The target is an ACP S-malonyltransferase from Planctomycetota, possibly a single domain of it: MRAIMADNDVHGQMNVMVSLLDSEAWREIWLGLNLSVRTFADLCLSHDVSDAVLWQACQKEQIVLITANRNKDGVDSLEATILACNTLTSLPVLTLADPNQISLSRPYANRVVESMLQYLLYIDNYRGVGRLWLP

The starting design is an 86-residue minibinder: MSLKKYKLSKDEKKYLRKFLKKNLSQGVIKKSDVKKLKKKIKNEDLKKSLKKILEDDDSDDDEYLSHRDANEVMATIGRFLRYAKQ

The binder meets the target with its first helix, the loop after it and its fourth helix. The site includes a helical patch (target Glu79, Ile82 and Leu83), a loop around Leu88, and a stretch running from Gln118 past Tyr126 to a strand containing Trp133. All structures and binding effects here are computed, not measured, and may be mistaken.

Each design alters the template, the best design so far. Changed residues are the binder's, and the residues they touch are the target's.

## Design 1: Leu20Phe and Arg82Ile

Leu20, in the first helix, grazes target Leu88 and Gly128. Arg82, in the fourth, rests on Leu88 and hydrogen-bonds to the backbone of Asp124, Asn125 and Arg127. Do Leu20Phe and Arg82Ile damage the interface?

Result: Yes, predicted binding suffers badly. No reliable pose emerges. Isoleucine's side chain cannot donate arginine's hydrogen bonds, a plausible cause, though the phenylalanine may contribute.

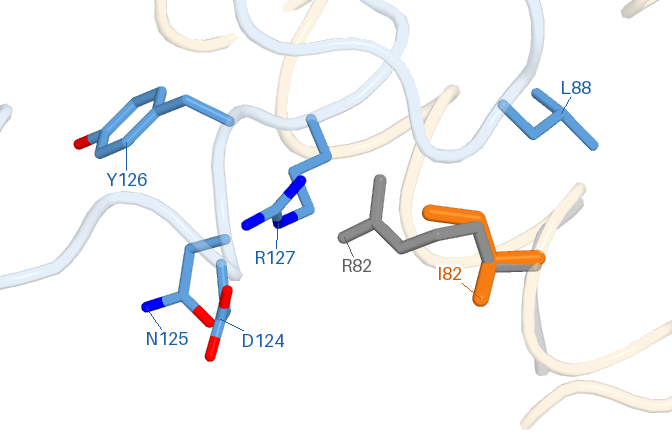
Arg82Ile laid onto the earlier pose near target Leu88 and Asp124 to Arg127, with the old side chain gray, the new one orange and the target blue. Each close-up shows one of several predicted models, with close polar atoms joined by dashes; a bond that most other predictions lack is treated as absent in the text.

## Design 2: Leu24Lys and Glu72Asp

The loop's Leu24 lies against target Ile82, Asn86 and Val129 and pairs backbones with Arg131. Glu72, in the fourth helix, touches and hydrogen-bonds to Tyr126. How would Leu24Lys and Glu72Asp change engagement?

Result: Modelled engagement weakens sharply, leaving no trustworthy pose. Lysine brings charge to a largely greasy patch, and the shorter aspartate may not reach Tyr126. Either could be responsible.

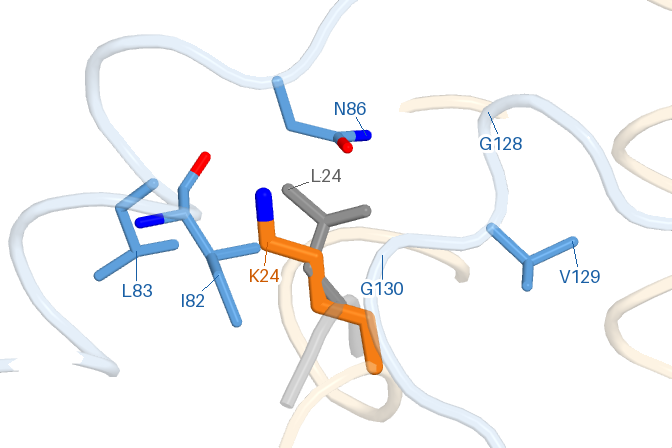
Leu24Lys beside target Ile82, Leu83, Asn86 and Val129.

## Design 3: Leu81Ala

Leu81, in the fourth helix, leans on target Leu88. What is the effect of Leu81Ala?

Result: Negative, by prediction. Alanine hardly reaches Leu88, so the change probably costs hydrophobic contact.

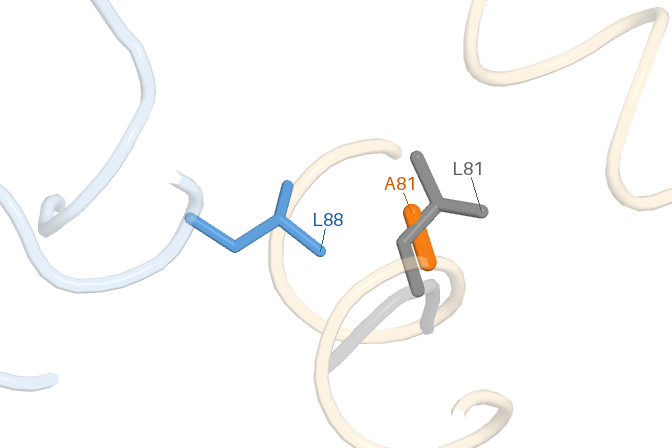
Leu81Ala opposite target Leu88.

## Design 4: Leu24Phe and Ser25His

Beside Leu24 and its greasy patch, binder Ser25 hydrogen-bonds to target Glu79 and Arg131. Do Leu24Phe and Ser25His favour or disfavour complex formation?

Result: Neither; predicted formation is about the same. Phenylalanine contacts Ile82, Leu83 and Arg131, while histidine bonds to Glu79 but not Arg131. The new contacts may roughly offset the lost ones.

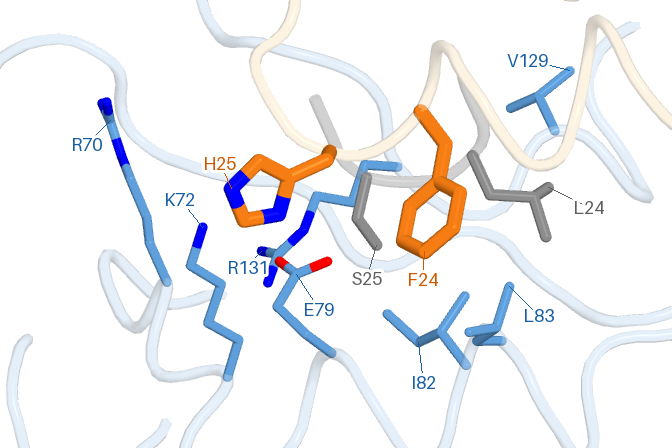
Leu24Phe and Ser25His among target Glu79, Ile82, Leu83 and Arg131.

## Design 5: Ser25Tyr and Ala75Leu

Ser25 bridges target Glu79 and Arg131, and Ala75, in the fourth helix, sits against Tyr126. Do Ser25Tyr and Ala75Leu harm binding?

Result: They do; computed binding falls steeply. The complex has no dependable pose. Both side chains grow considerably, so crowding at either site is plausible.

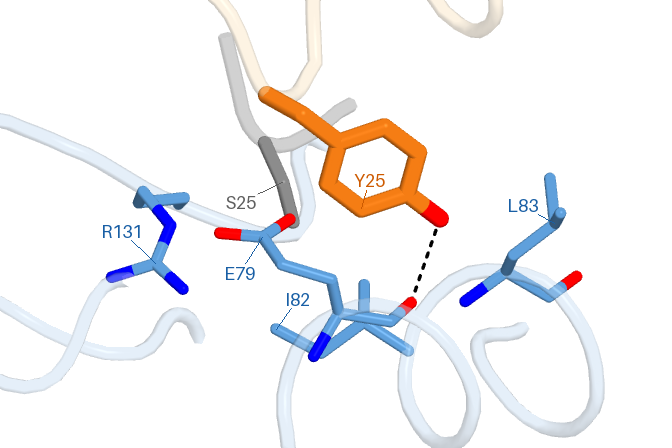
Ser25Tyr near target Glu79, Ile82, Leu83 and Arg131.

## Design 6: Ala75Thr and Gly78Leu

Ala75 touches target Tyr126, while Gly78, a turn further along, only brushes Leu88. Is the interface damaged by Ala75Thr and Gly78Leu?

Result: Yes, binding is predicted to suffer. Threonine keeps the Tyr126 contact, leucine reaches Gly128 and Val129, and binder Lys21 and Ser25 gain contacts around Leu83. However, binder Glu72 loses Tyr126 entirely, suggesting that the added bulk shifts the helix.

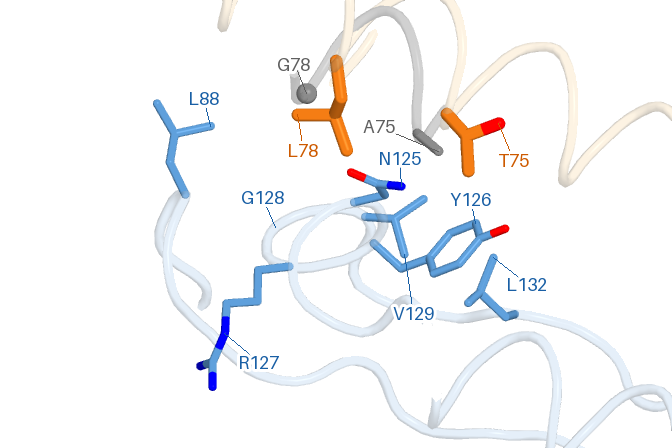
Ala75Thr and Gly78Leu beside target Tyr126, Gly128 and Val129.

## Design 7: Leu24Gln and Arg82Asn

Leu24 covers target Ile82, Asn86 and Val129, and binder Arg82 grips the backbone of Asp124, Asn125 and Arg127. What do Leu24Gln and Arg82Asn do to engagement?

Result: They weaken it in the model. Glutamine hydrogen-bonds to Asn86 and the backbone of Ile82, but asparagine finds no lasting partner. Losing arginine's reach is the likelier cause.

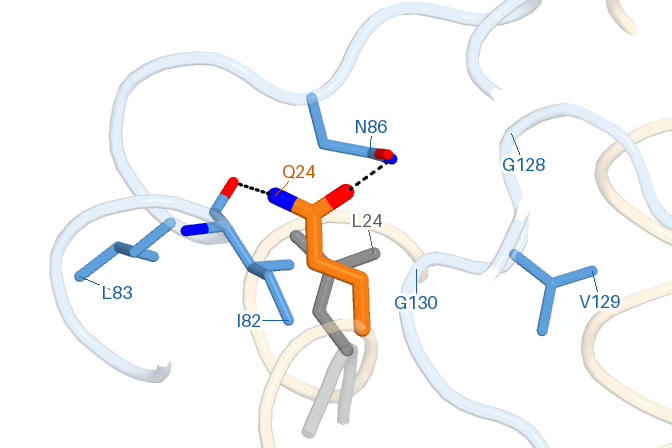
Leu24Gln near target Ile82, Leu83 and Asn86.

## Design 8: Leu20Lys

Leu20 makes only glancing contact with target Leu88 and Gly128. How does Leu20Lys affect binding?

Result: Neutral, as computed. Lysine bonds to the backbone of Gly128 and touches Val129. Meanwhile binder Leu24 loses Asn86 and Val129, and Leu81 loses Leu88, which may cancel the gain.

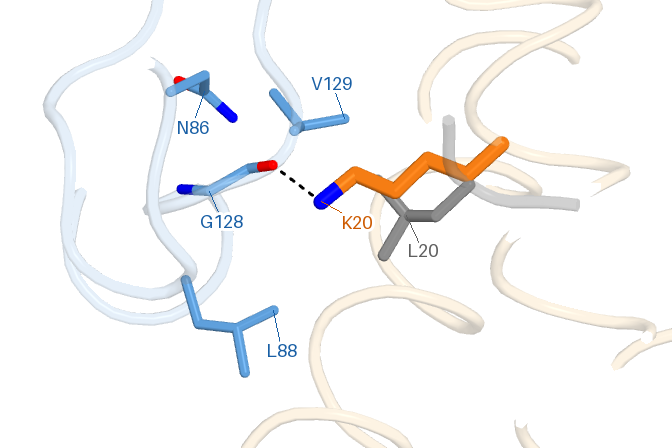
Leu20Lys near target Leu88, Gly128 and Val129.

## Design 9: Leu24Met and Leu81Met

Leu24 meets target Ile82, Asn86 and Val129, and Leu81 meets Leu88. Is complex formation helped or hindered by Leu24Met and Leu81Met?

Result: Neither, the prediction suggests. Met24 lies on Ile82, Leu83 and Asn86, and Met81 retains Leu88. Methionine, flexible and hydrophobic, seems an adequate substitute for both leucines.

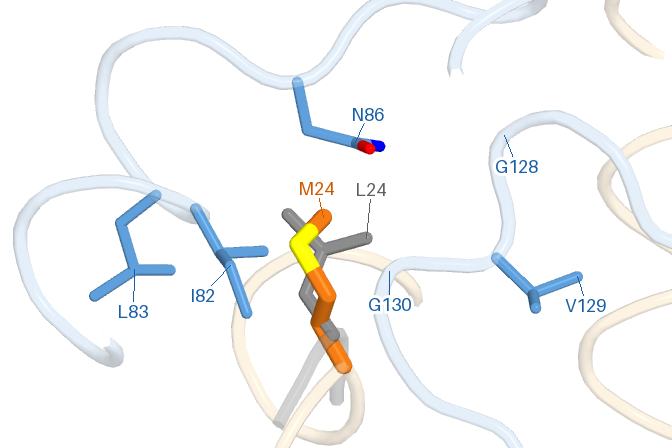
Leu24Met against target Ile82, Leu83 and Asn86.

## Design 10: Asn71Val and Arg82Gln

Asn71, in the fourth helix, touches target Leu132 and hydrogen-bonds to Tyr119 and the backbone of Trp133. Binder Arg82 holds the backbone around Asp124. Do Asn71Val and Arg82Gln hurt binding?

Result: They do; predicted binding drops heavily, with no credible pose. Valine has no polar side chain, and glutamine lacks arginine's length and charge. Two hydrogen-bonding sites are probably compromised, in unknown proportion.

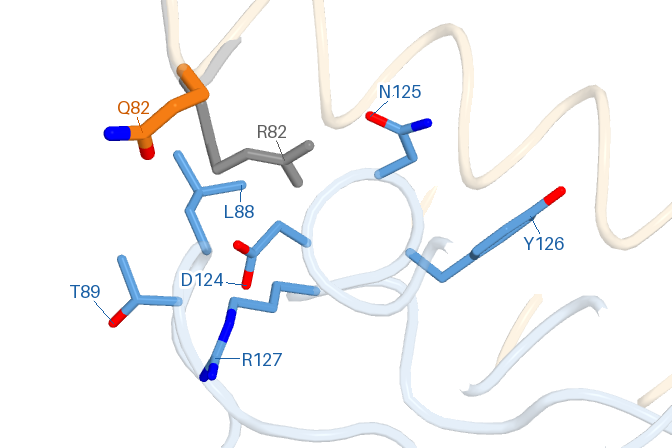
Arg82Gln laid onto the earlier pose near target Leu88 and Asp124 to Arg127.

## Design 11: Leu20Ile and Leu24Met

Leu20 skims target Leu88 and Gly128, while Leu24 sits on Ile82, Asn86 and Val129. Would Leu20Ile and Leu24Met damage the interface?

Result: No, predicted binding holds. Isoleucine remains peripheral, and methionine covers Ile82, Leu83 and Asn86. The binder's loop gains backbone hydrogen bonds to Arg131 and Trp133 while its Arg82 slips off Leu88, apparently an even trade.

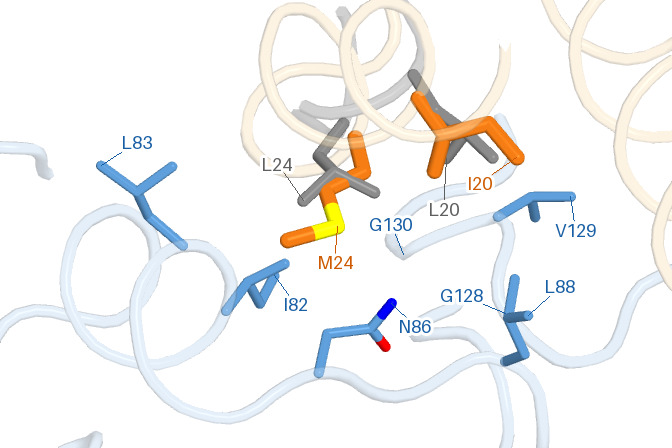
Leu20Ile and Leu24Met near target Ile82, Leu83, Leu88 and Gly128.

## Design 12: Ser25Asn

Ser25 hydrogen-bonds to target Glu79 and Arg131 and also rests against Arg131. How would Ser25Asn alter engagement?

Result: It greatly strengthens modelled engagement, and this becomes the template. Asparagine bonds to Arg131 and the backbone of Glu79 while nestling against Glu79 and Ile82. Binder Gln26 gains a backbone bond to Trp133. The compact amide, both donor and acceptor, probably spans this gap better than serine's short hydroxyl.

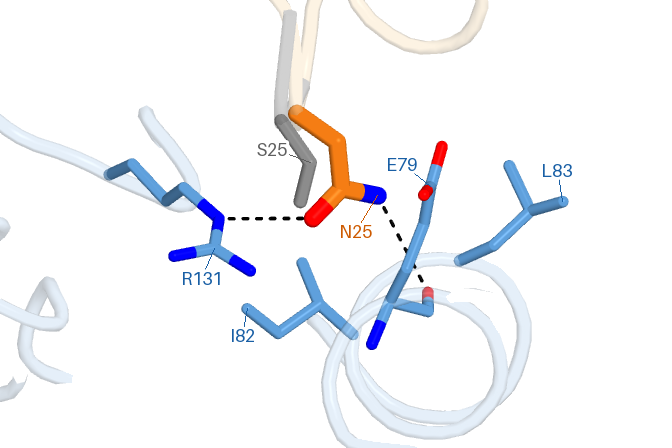
Ser25Asn among target Glu79, Ile82 and Arg131.

## Design 13: Glu72Leu

Glu72 lies against target Tyr126 and hydrogen-bonds to it. What is the verdict on Glu72Leu?

Result: Negative, and strongly so in the prediction. Leucine keeps no stable target contact. Tyr126 seems to need a hydrogen-bond acceptor with enough reach, which would also fit the outcome with aspartate in design 2.

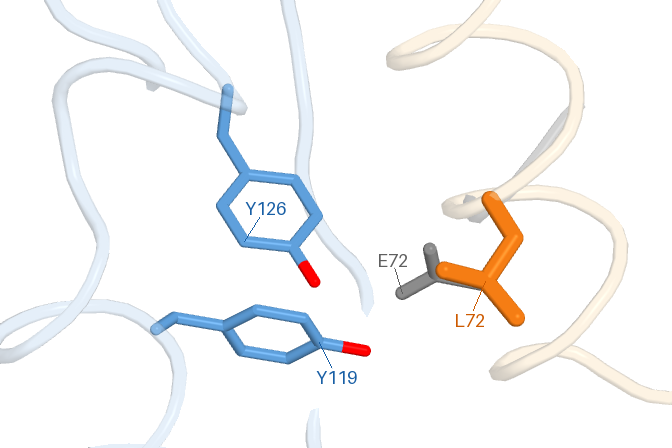
Glu72Leu near target Tyr119 and Tyr126.

## Design 14: Leu20Ile

Leu20 still just grazes target Leu88 and Gly128. Does Leu20Ile, now alone and on the Asn25 template, favour complex formation?

Result: No, the model disfavours it. Isoleucine makes no persistent contact. So small a loss hardly explains the outcome, and the same change was tolerated in design 11, so context may matter.

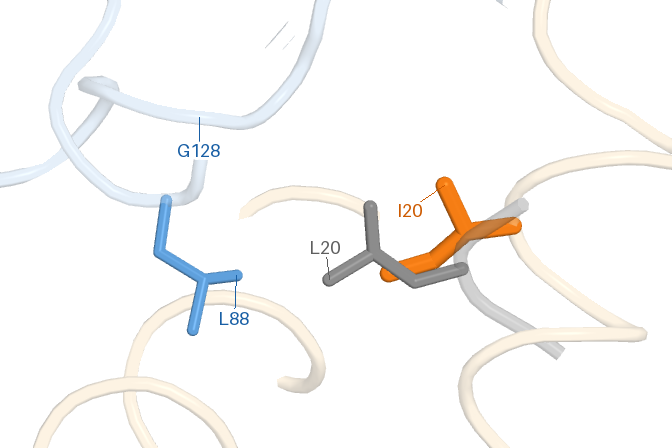
Leu20Ile opposite target Leu88 and Gly128.

## Design 15: Leu20Arg and Leu24Gln

Leu20 sits at the fringe of target Leu88 and Gly128. Leu24 now touches Ile82, Leu83, Asn86 and Val129 and pairs backbones with Arg131. Do Leu20Arg and Leu24Gln impair binding?

Result: They don't; predicted binding improves, and both join the template. Arginine lies along Leu88 and bonds to the backbone of Thr87 and Gly128. Glutamine keeps Ile82, Leu83 and the backbone pairing, and adds a hydrogen bond to Asn86. Both appear to combine packing with a polar tip, so neither gets sole credit.

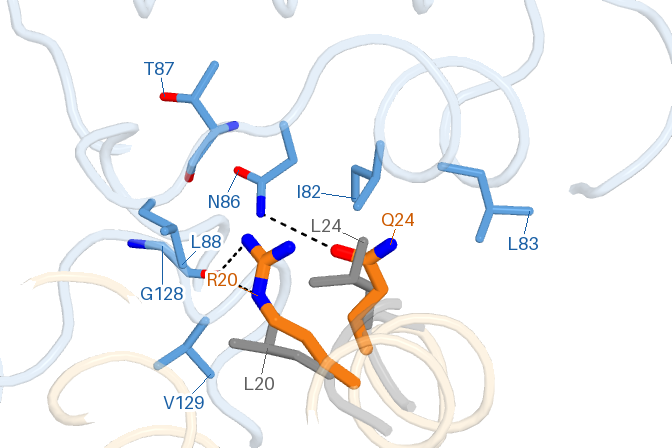
Leu20Arg and Leu24Gln near target Ile82, Asn86, Thr87, Leu88 and Gly128.

## Design 16: Gln26Lys and Gly78Ala

The loop's Gln26 bonds through its backbone to target Trp133, and Gly78 scarcely touches Leu88. Is the interface harmed by Gln26Lys and Gly78Ala?

Result: No, binding is expected to benefit, and both changes carry forward. Lysine keeps the backbone bond, while alanine settles against Gly128. A methyl group may fill a small gap and steady the helix without the bulk of design 6's leucine, though lysine could also contribute.

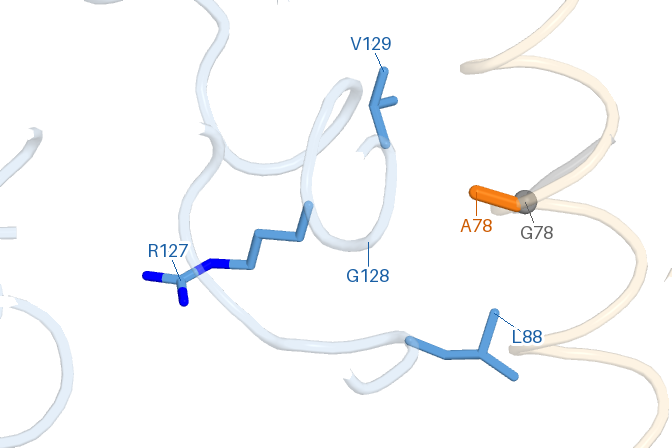
Gly78Ala near target Leu88, Gly128 and Val129.

## Design 17: Val28Lys and Arg68Glu

The loop's Val28 has no regular target contact, and Arg68, in the fourth helix, now only brushes Gln118 and Tyr119. How would Val28Lys and Arg68Glu affect engagement?

Result: Computed engagement is essentially unchanged. Lysine finds no partner, and glutamate merely skims Tyr119 and Pro135. Both positions seem too peripheral for charge to matter much.

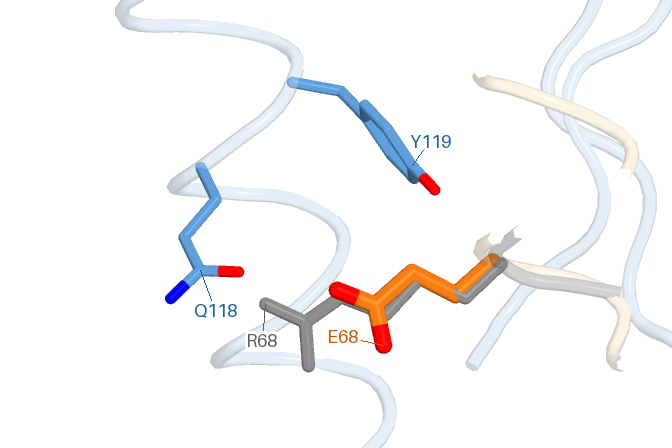
Arg68Glu near target Gln118 and Tyr119.

## Design 18: Arg20Asp and Arg68Lys

Arg20 rests on target Leu88 and bonds to the backbone of Thr87 and Gly128, while Arg68 grazes Gln118 and Tyr119. What is the effect of Arg20Asp and Arg68Lys?

Result: Neutral, according to the model. Aspartate loses hold of the target, and lysine only brushes Tyr119 and Pro135. Binder Gln24 also loses its bonds to Asn86 and Arg131, and Asn25 leaves Ile82. The contacts don't explain the even outcome, which cautions against calling Arg20 essential.

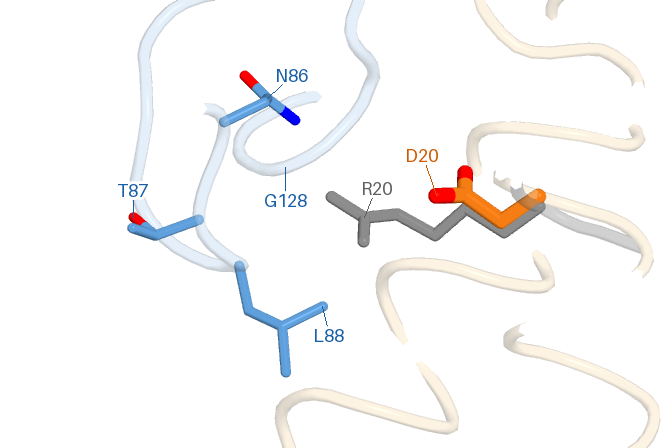
Arg20Asp near target Thr87, Leu88 and Gly128.

## What this target wants

The best overall is design 16, carrying Leu20Arg, Leu24Gln, Ser25Asn, Gln26Lys and Gly78Ala. It has a confidently modelled interface and far better predicted binding than the start.

Its sequence is: MSLKKYKLSKDEKKYLRKFRKKNQNKGVIKKSDVKKLKKKIKNEDLKKSLKKILEDDDSDDDEYLSHRDANEVMATIARFLRYAKQ

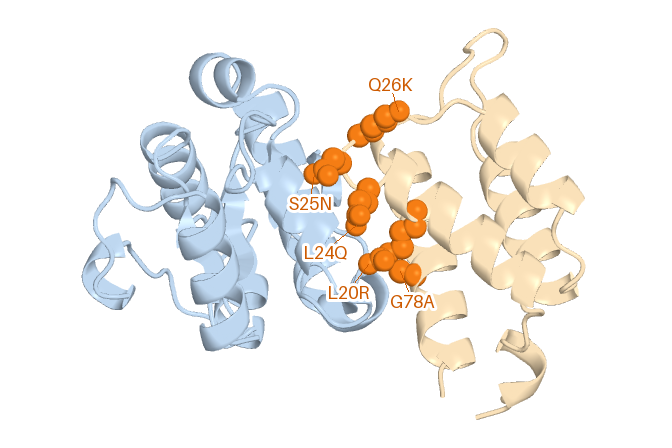
The final complex, with the target pale blue, the binder pale orange and side chains that differ from the start as orange spheres.

The predictions most clearly favour asparagine at binder position 25, bridging target Glu79 and Arg131, and glutamate at 72, bonding to Tyr126. They also favour keeping Arg82 for the target's loop backbone and Asn71 for Tyr119 and Trp133, although those two were only replaced alongside other changes.

Binder position 81 appears to need a sizeable hydrophobic side chain against target Leu88, while alanine suits the close quarters at 75 and 78. Position 24 accepts several uncharged side chains that can cover target Ile82. Glutamine there with arginine at 20 is a favoured pairing, though 20 tolerates other residues, as do the peripheral 28 and 68.

The predictions argue against stripping the polar groups from 71, 72 or 82, shortening 72, 81 or 82, and adding bulk at 75 or 78, with the caveat that much of this evidence comes from paired changes.